Nanobody variants against a Staphylococcus XRE family transcriptional regulator

The target was an XRE family transcriptional regulator from Staphylococcus.

Target sequence: MTPIKEIIEAIEKLFEKETGYKIAKNSGLPYQTVQDLRNGKASLSDARFRTIIKLYEYQRSLENKEDK

Starting nanobody sequence: QLQLQESGPGLVKPSETLSLTCTVSGGSILFNMGRWGWIRQPPGKGLEWIGHILLSGRAIYNPSLENRVTISVDTSKNQFSLKLSSVTAADTAVYYCARFGYSYGKPPDIEFAYRGQGTLVTVSS

This is the structural model for those sequences.
Amino acid sequence: MTPIKEIIEAIEKLFEKETGYKIAKNSGLPYQTVQDLRNGKASLSDARFRTIIKLYEYQRSLENKEDK
Amino acid sequence: QLQLQESGPGLVKPSETLSLTCTVSGGSILFNMGRWGWIRQPPGKGLEWIGHILLSGRAIYNPSLENRVTISVDTSKNQFSLKLSSVTAADTAVYYCARFGYSYGKPPDIEFAYRGQGTLVTVSS
């Protein structure tokens, strides 16, 4: 539960900060795949694990760049 | 398809606590990304954002209401709730549960929220 909650919260943080266009471009995911997740039309639980990994790694990269 | 349904008493006495539950179906609070929360519309007035809950369990509230409002979530029941304490006639409104989209660090745009049909709550003796 904690690791899954951490991943979901990181993805939510990403969606709160970035447009779907930027996320798709920088994570290497199709735009519509990102937008369906961001607008709640698609469930994270139904997404391919590689999609989840790409979103999570992108958010982690943003945190590393902004580490004070 | 995602559906939100408000439930709870339609009549609340002054000074008591207004309590509503939103049941989510056709989707999952945990896995269908969004901000989950509440809007109200007093008679003859515009929509007012009450607050929403983060996946962390932390709620964010409209500052004008934050000392009287509690929003909570139960992901196992796929429900979230509103409690508004110490109500007065000014709290009479149609209450909507809603899924808010993301808006870059700002409160969600409530006009574009996906919301339930609403339930009238009247505060009266």

All structures, and all gains or losses in binding, were computed rather than measured.

1. The first variant combined Tyr102Phe and Tyr104Leu in the binder's CDR3. Tyr102 had rested on target Phe15, Glu16 and Arg38, and Tyr104 on target Lys17. The pair helped predicted binding, and this became the working design. Phe102 added target Glu12 to its contacts, while Leu104 lay along target Lys17, Glu18 and Thr19 and formed a backbone hydrogen bond with Glu16. The smaller, less polar side chains may have seated the loop better, though neither was tested alone.

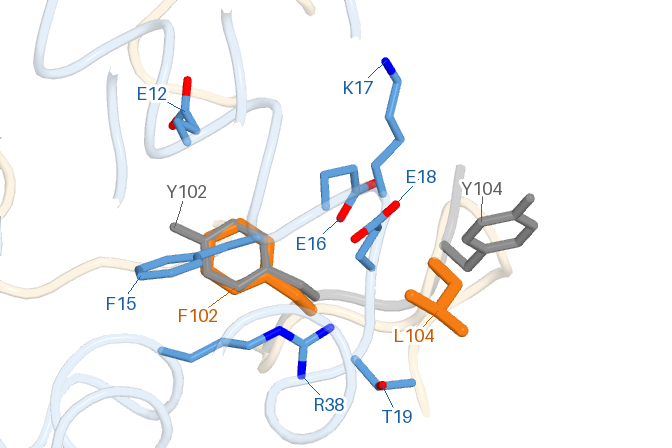
Tyr102Phe and Tyr104Leu near target Glu12, Phe15 to Thr19 and Arg38, with old side chains gray, new ones orange and target residues blue. In every panel, a dashed line is a polar contact in that particular model; the text follows the consensus of the predictions, so the two can differ.

2. Phe31Ile in CDR1 came with Ser103Ala in CDR3. Phe31 had packed against target Ile8, Leu44 and Ser45 and paired backbones with Leu44, whereas Ser103 only grazed target Glu16. Modelled binding fell far below that of the working design. No reliable pose emerged, but losing the well-engaged aromatic ring seemed the likelier cause.

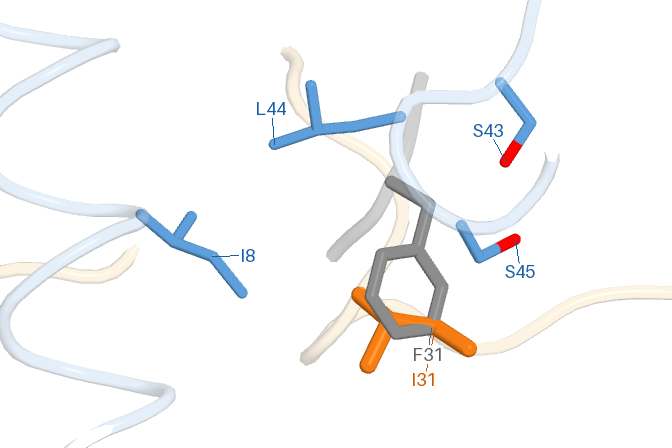
Phe31Ile beside target Ile8, Ser43, Leu44 and Ser45.

3. Phe31Leu replaced the same ring, and Gly105Lys replaced a CDR3 glycine whose backbone bonded to that of target Glu16. Affinity was estimated to be close to that of the working design, which was retained. Leu31 lost the ring's packing but kept the bond to target Leu44 and added one to Ser43, while Lys105 made no lasting contact. New packing elsewhere, including binder Met33 on target Ile11, may have offset the losses.

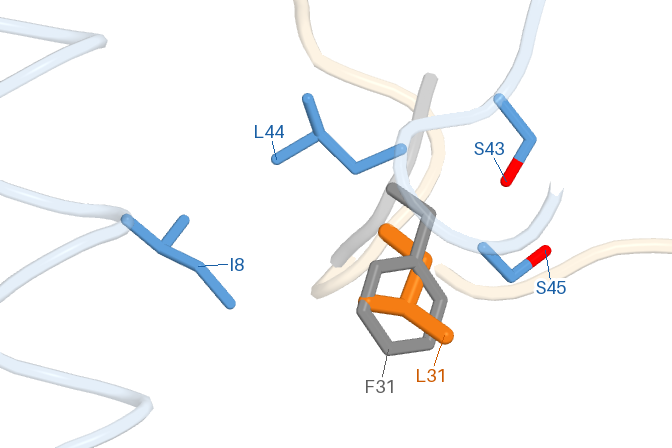
Phe31Leu beside target Ile8, Ser43, Leu44 and Ser45.

4. Phe31Asn and Met33Glu in CDR1 were joined by Leu55Trp in CDR2. Phe31 had covered target Ile8, Leu44 and Ser45, Met33 had met target Glu12, Phe15 and Leu44, and Leu55 had touched and hydrogen-bonded to that same Glu12. With these replacements, the complex was expected to be much less stable. It could not be modelled with confidence. Polar groups on a hydrophobic patch, including a negative charge near target Glu12, were plausibly to blame.

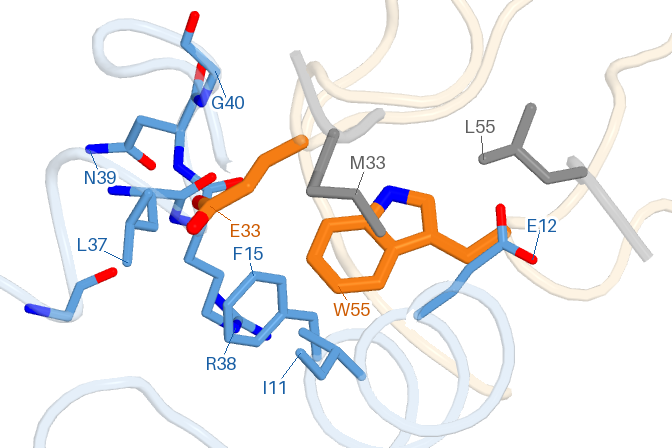
Met33Glu and Leu55Trp laid onto the earlier design's pose, with target Ile11, Glu12, Phe15 and Leu37 to Gly40.

5. Leu54Ser shortened a CDR2 side chain that leaned on target Glu12, and Leu104Tyr restored tyrosine where leucine lay along target Lys17 to Thr19. Predicted affinity was far lower than the working design's. Ser54 only brushed target Glu12 and Glu16, while Tyr104 packed broadly but lacked the backbone bond to target Glu16. Either loss could have mattered.

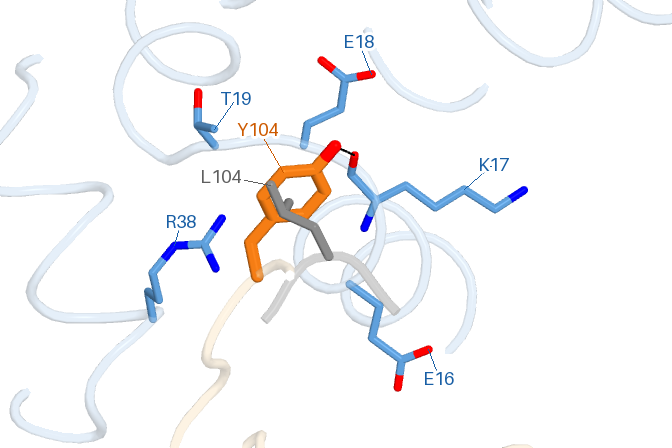
Leu104Tyr with target Glu16 to Thr19 and Arg38.

6. Gly34Ala in CDR1 was paired with Leu54Phe. Both old residues had met target Glu12, the glycine only faintly. The replacements hurt predicted binding. Phe54 reached target Glu12 and Glu16, and binder Ser56 gained contacts, but binder Asn32, Leu55 and Arg99 each gave up an interaction. The extra bulk may have shifted the neighbouring loops.

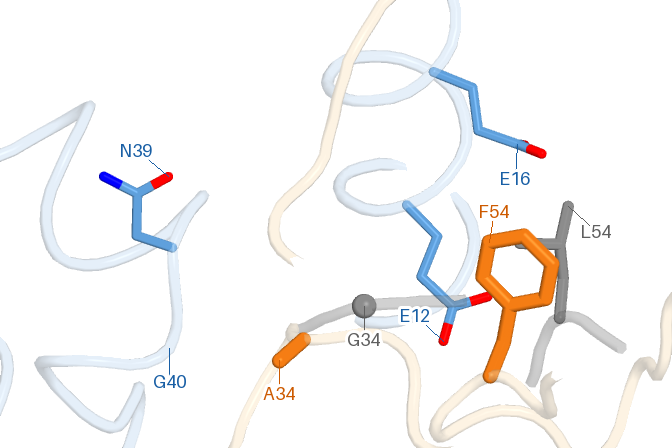
Leu54Phe and Gly34Ala with target Glu12, Glu16, Asn39 and Gly40.

7. This variant carried Leu30Ile and Asn32His in CDR1, plus Gly105Ser. Leu30 had touched target Ile8, Asn32 had bonded to the target's Gly40 backbone and rested on Ser43, and Gly105 had bonded to target Glu16. Computed binding moved downward. Ile30 and His32 preserved their predecessors' contacts, but binder positions 104 and 105 both lost their backbone bonds to target Glu16. This suggested that serine had disturbed the CDR3 backbone.

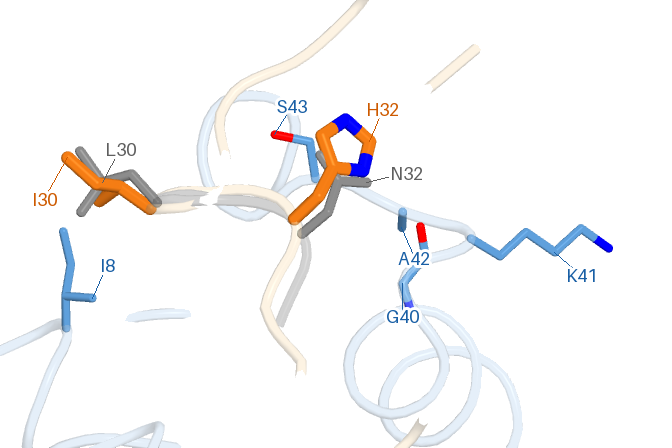
Asn32His and Leu30Ile with target Ile8 and Gly40 to Ser43.

8. Met33Asn, Leu104Tyr and Gly105Ser were made together. Met33 had sat against target Glu12, Phe15 and Leu44, while both CDR3 residues held the backbone of target Glu16. Affinity was estimated to be far below that of the working design. With no dependable pose, the cause stayed uncertain, although a short, polar asparagine was probably a poor partner for the target's Phe15 and Leu44.

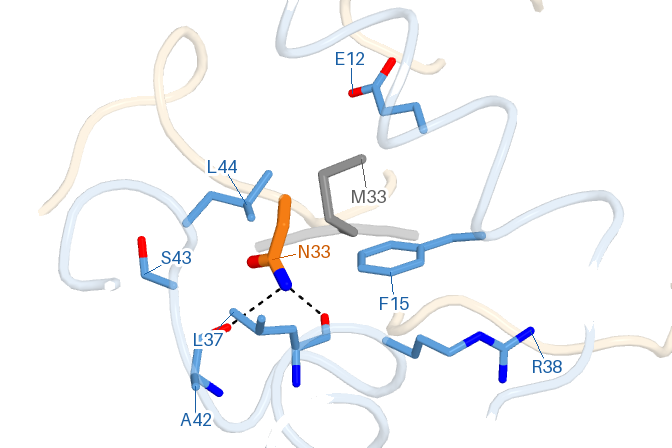
Met33Asn with target Glu12, Phe15, Leu37 and Leu44.

9. Met33Val replaced that methionine with a branched side chain, and Leu55Phe enlarged a residue lying on target Glu12. The complex was predicted to be about as stable as before, and neither replacement was kept. Val33 still met target Phe15 and Leu44, suggesting that a smaller hydrophobic residue could serve. Phe55 spread over target Lys5, Ile8, Glu9 and Glu12. The salt bridge to target Glu16 passed from binder Arg35 to Arg58, and losses at binder Phe31 and Leu104 perhaps cancelled the gains.

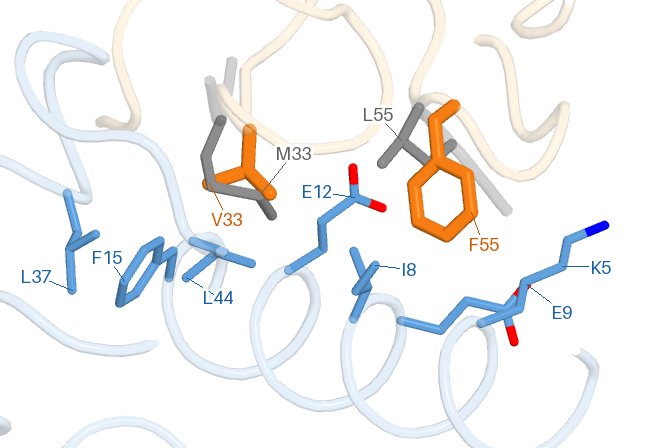
Met33Val and Leu55Phe with target Lys5, Ile8, Glu9, Glu12, Phe15 and Leu44.

10. Asn32His and Gly34Ala were combined with Gly101Gln in CDR3. Asn32 had engaged target Gly40 and Ser43, Gly34 had skimmed target Glu12, and Gly101 had no stable contact. Predicted affinity was higher, and the variant became the working design. His32 kept the asparagine's contacts, Gln101 grazed target Asn39, and binder Leu54 reached target Glu16, while binder Arg99 lost some interactions. These contacts did not clearly explain the gain, though replacing two glycines may have stiffened the loops.

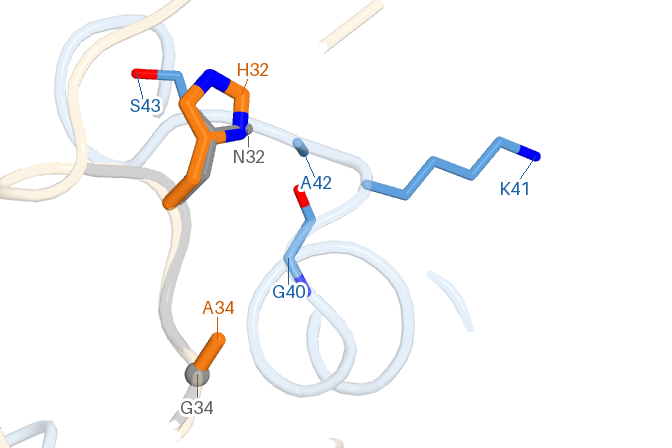
Asn32His and Gly34Ala with target Gly40 to Ser43.

11. Phe31Trp, Leu54Glu and Leu104Trp altered all three CDRs. Phe31 had covered target Ile8, Leu44 and Ser45, Leu54 target Glu12 and Glu16, and Leu104 target Lys17 to Thr19. The combination severely hurt predicted binding and gave no trustworthy pose. Glu54 may have been repelled by the two target glutamates, and the tryptophans may have been too large.

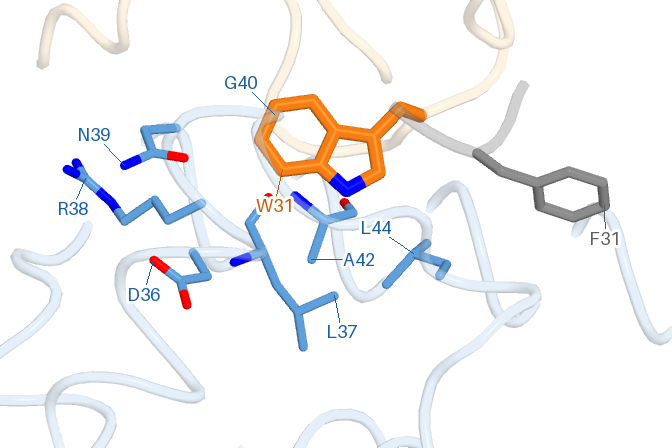
Phe31Trp laid onto the earlier design's pose, with target Asp36 to Gly40, Ala42 and Leu44.

12. Leu30Ile was paired with Ile60Ser in CDR2. Leu30 had packed against target Ile8, and Ile60 had no persistent target contact. Modelled binding moved upward, and both replacements entered the working design. Ile30 touched target Ile8 and Leu44 only lightly, and Ser60 remained without a steady partner, so the contacts left the improvement unexplained.

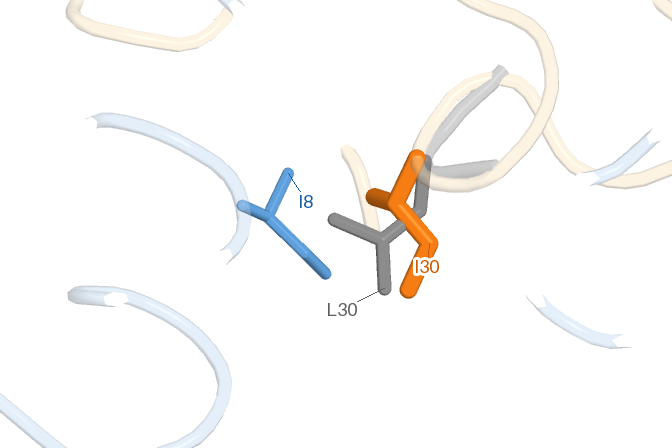
Leu30Ile beside target Ile8.

13. His32Ser accompanied the reversions Phe102Tyr and Leu104Tyr. His32 had held target Gly40 and Ser43, while the CDR3 pair spanned target Glu12, Phe15 to Thr19 and Arg38. Estimated affinity was much lower than the working design's. Ser32 lost its hold, Tyr102 lost target Glu12 and Arg38, and Tyr104 lost target Lys17. Serine was probably too short to reach, and the tyrosines seemed to fit less closely.

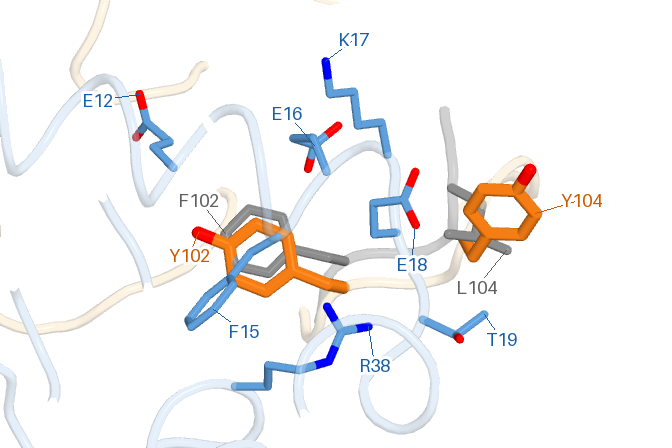
Leu104Tyr and Phe102Tyr with target Glu12, Phe15 to Thr19 and Arg38.

14. His32Asn restored asparagine beside target Gly40 and Ser43, and Leu104Gly removed the side chain lying along target Lys17 to Thr19. The resulting complex was expected to be far less stable. Asn32 still touched target Ser43 but, unlike in the starting design, made no bond to Gly40. Gly104 managed only glancing contacts, so lost packing probably contributed as well.

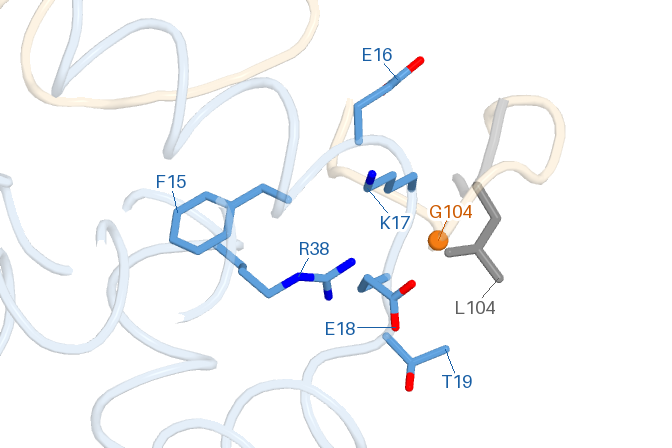
Leu104Gly with target Phe15 to Thr19 and Arg38.

15. Phe31Ser and His32Leu changed adjacent CDR1 residues, the first packed against target Ile8, Leu44 and Ser45, the second bonded to target Gly40. Predicted affinity was far lower. Ser31 kept the backbone bond to target Leu44 and added a hydrogen bond to Ser45, which apparently could not make up for the accompanying losses. The ring's packing was gone, and Leu32 rested on target Ser43 with no polar side chain to offer Gly40.

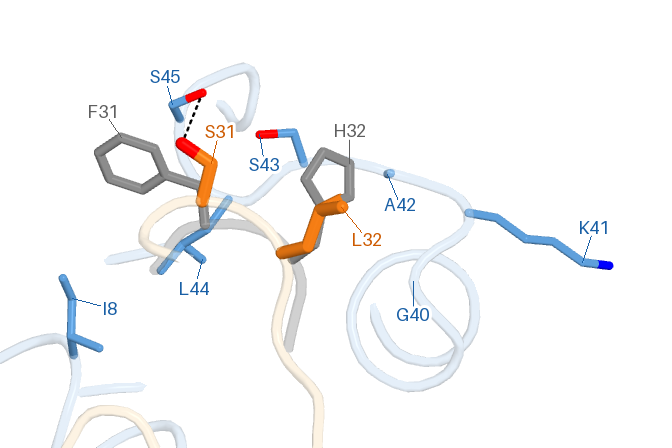
Phe31Ser and His32Leu with target Ile8 and Gly40 to Ser45.

16. Met33Phe and Phe102Asp replaced two residues that both pressed on target Glu12 and Phe15. The pair greatly weakened predicted binding, and the binder could not be placed reliably. Aspartate probably traded useful aromatic packing for repulsion by target Glu12 and Glu16, while a rigid ring at binder position 33 may have crowded the site.

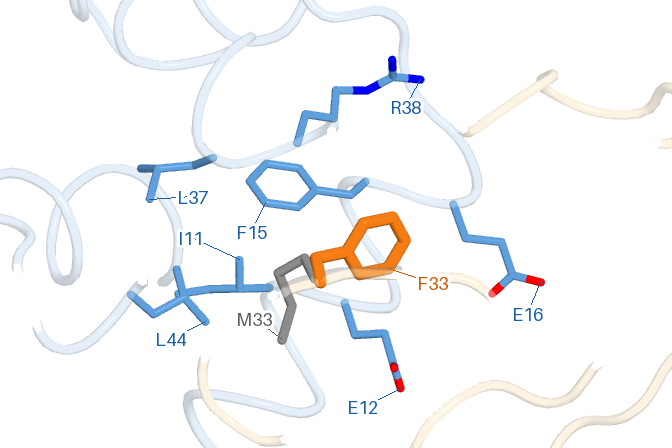
Met33Phe with target Ile11, Glu12, Phe15, Leu37 and Leu44.

17. Ser56Arg in CDR2 came with Arg99Leu and Ser103Tyr in CDR3. Ser56 had touched target Glu9 and bonded through its backbone to Glu12, Arg99 had bonded to the target's Asn39 backbone, and Ser103 had brushed target Glu16. Computed binding dropped steeply, and no convincing pose was found. Crowding at the former serines or loss of the Arg99 bond may have outweighed any attraction between Arg56 and the acidic target helix.

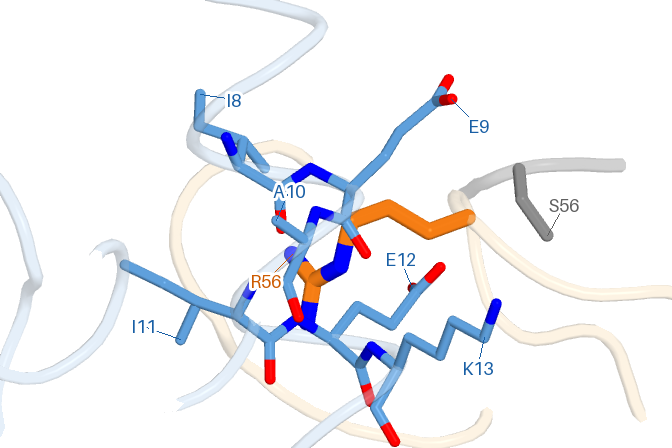
Ser56Arg laid onto the earlier design's pose, with target Ile8 to Lys13.

The best design overall was variant 12, carrying Leu30Ile, Asn32His, Gly34Ala, Ile60Ser, Gly101Gln, Tyr102Phe and Tyr104Leu. Its predicted binding was far better than that of the starting nanobody, and its interface was modelled with confidence.

Final sequence: QLQLQESGPGLVKPSETLSLTCTVSGGSIIFHMARWGWIRQPPGKGLEWIGHILLSGRASYNPSLENRVTISVDTSKNQFSLKLSSVTAADTAVYYCARFQFSLGKPPDIEFAYRGQGTLVTVSS

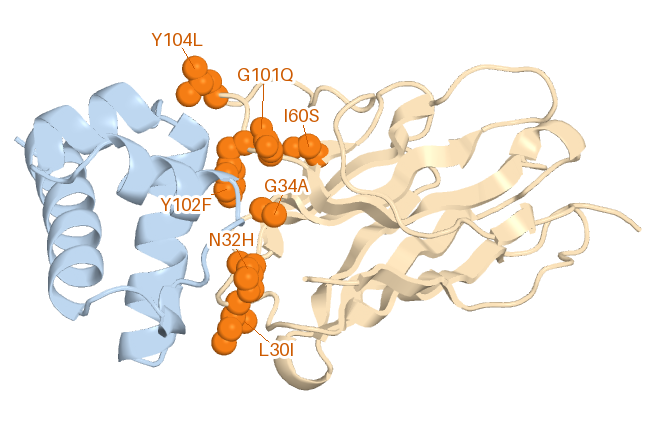
The whole final complex, with the target pale blue, the binder pale orange and side chains that differ from the start as orange spheres.

The predictions favored hydrophobic cover for target Ile8, Phe15 and Leu44, supplied by binder Phe31, Met33 and Phe102, with binder Leu104 along target Lys17 to Thr19. Leucine at binder position 31 and valine at 33 were tolerated in the combinations tried. Binder Leu54, Leu55 and Ser56 lay against the target's acidic helix. Around this core, the favored design had hydrogen bonds from binder His32, Arg99 and Gly105 to the target backbone at Gly40, Asn39 and Glu16 respectively, and a salt bridge from binder Arg35 to target Glu16.

The predictions disfavored variants with acidic residues at binder positions 33, 54 or 102, near target Glu12 and Glu16, or with small polar residues at 31, 33 or 54. They also went against isoleucine or tryptophan at 31, phenylalanine at 33 or 54, and replacing His32 or Leu104 once these were in place. Every variant held several replacements, so these preferences remained inferences: Leu30Ile, Asn32His and Gly34Ala each appeared in both a losing and a winning combination.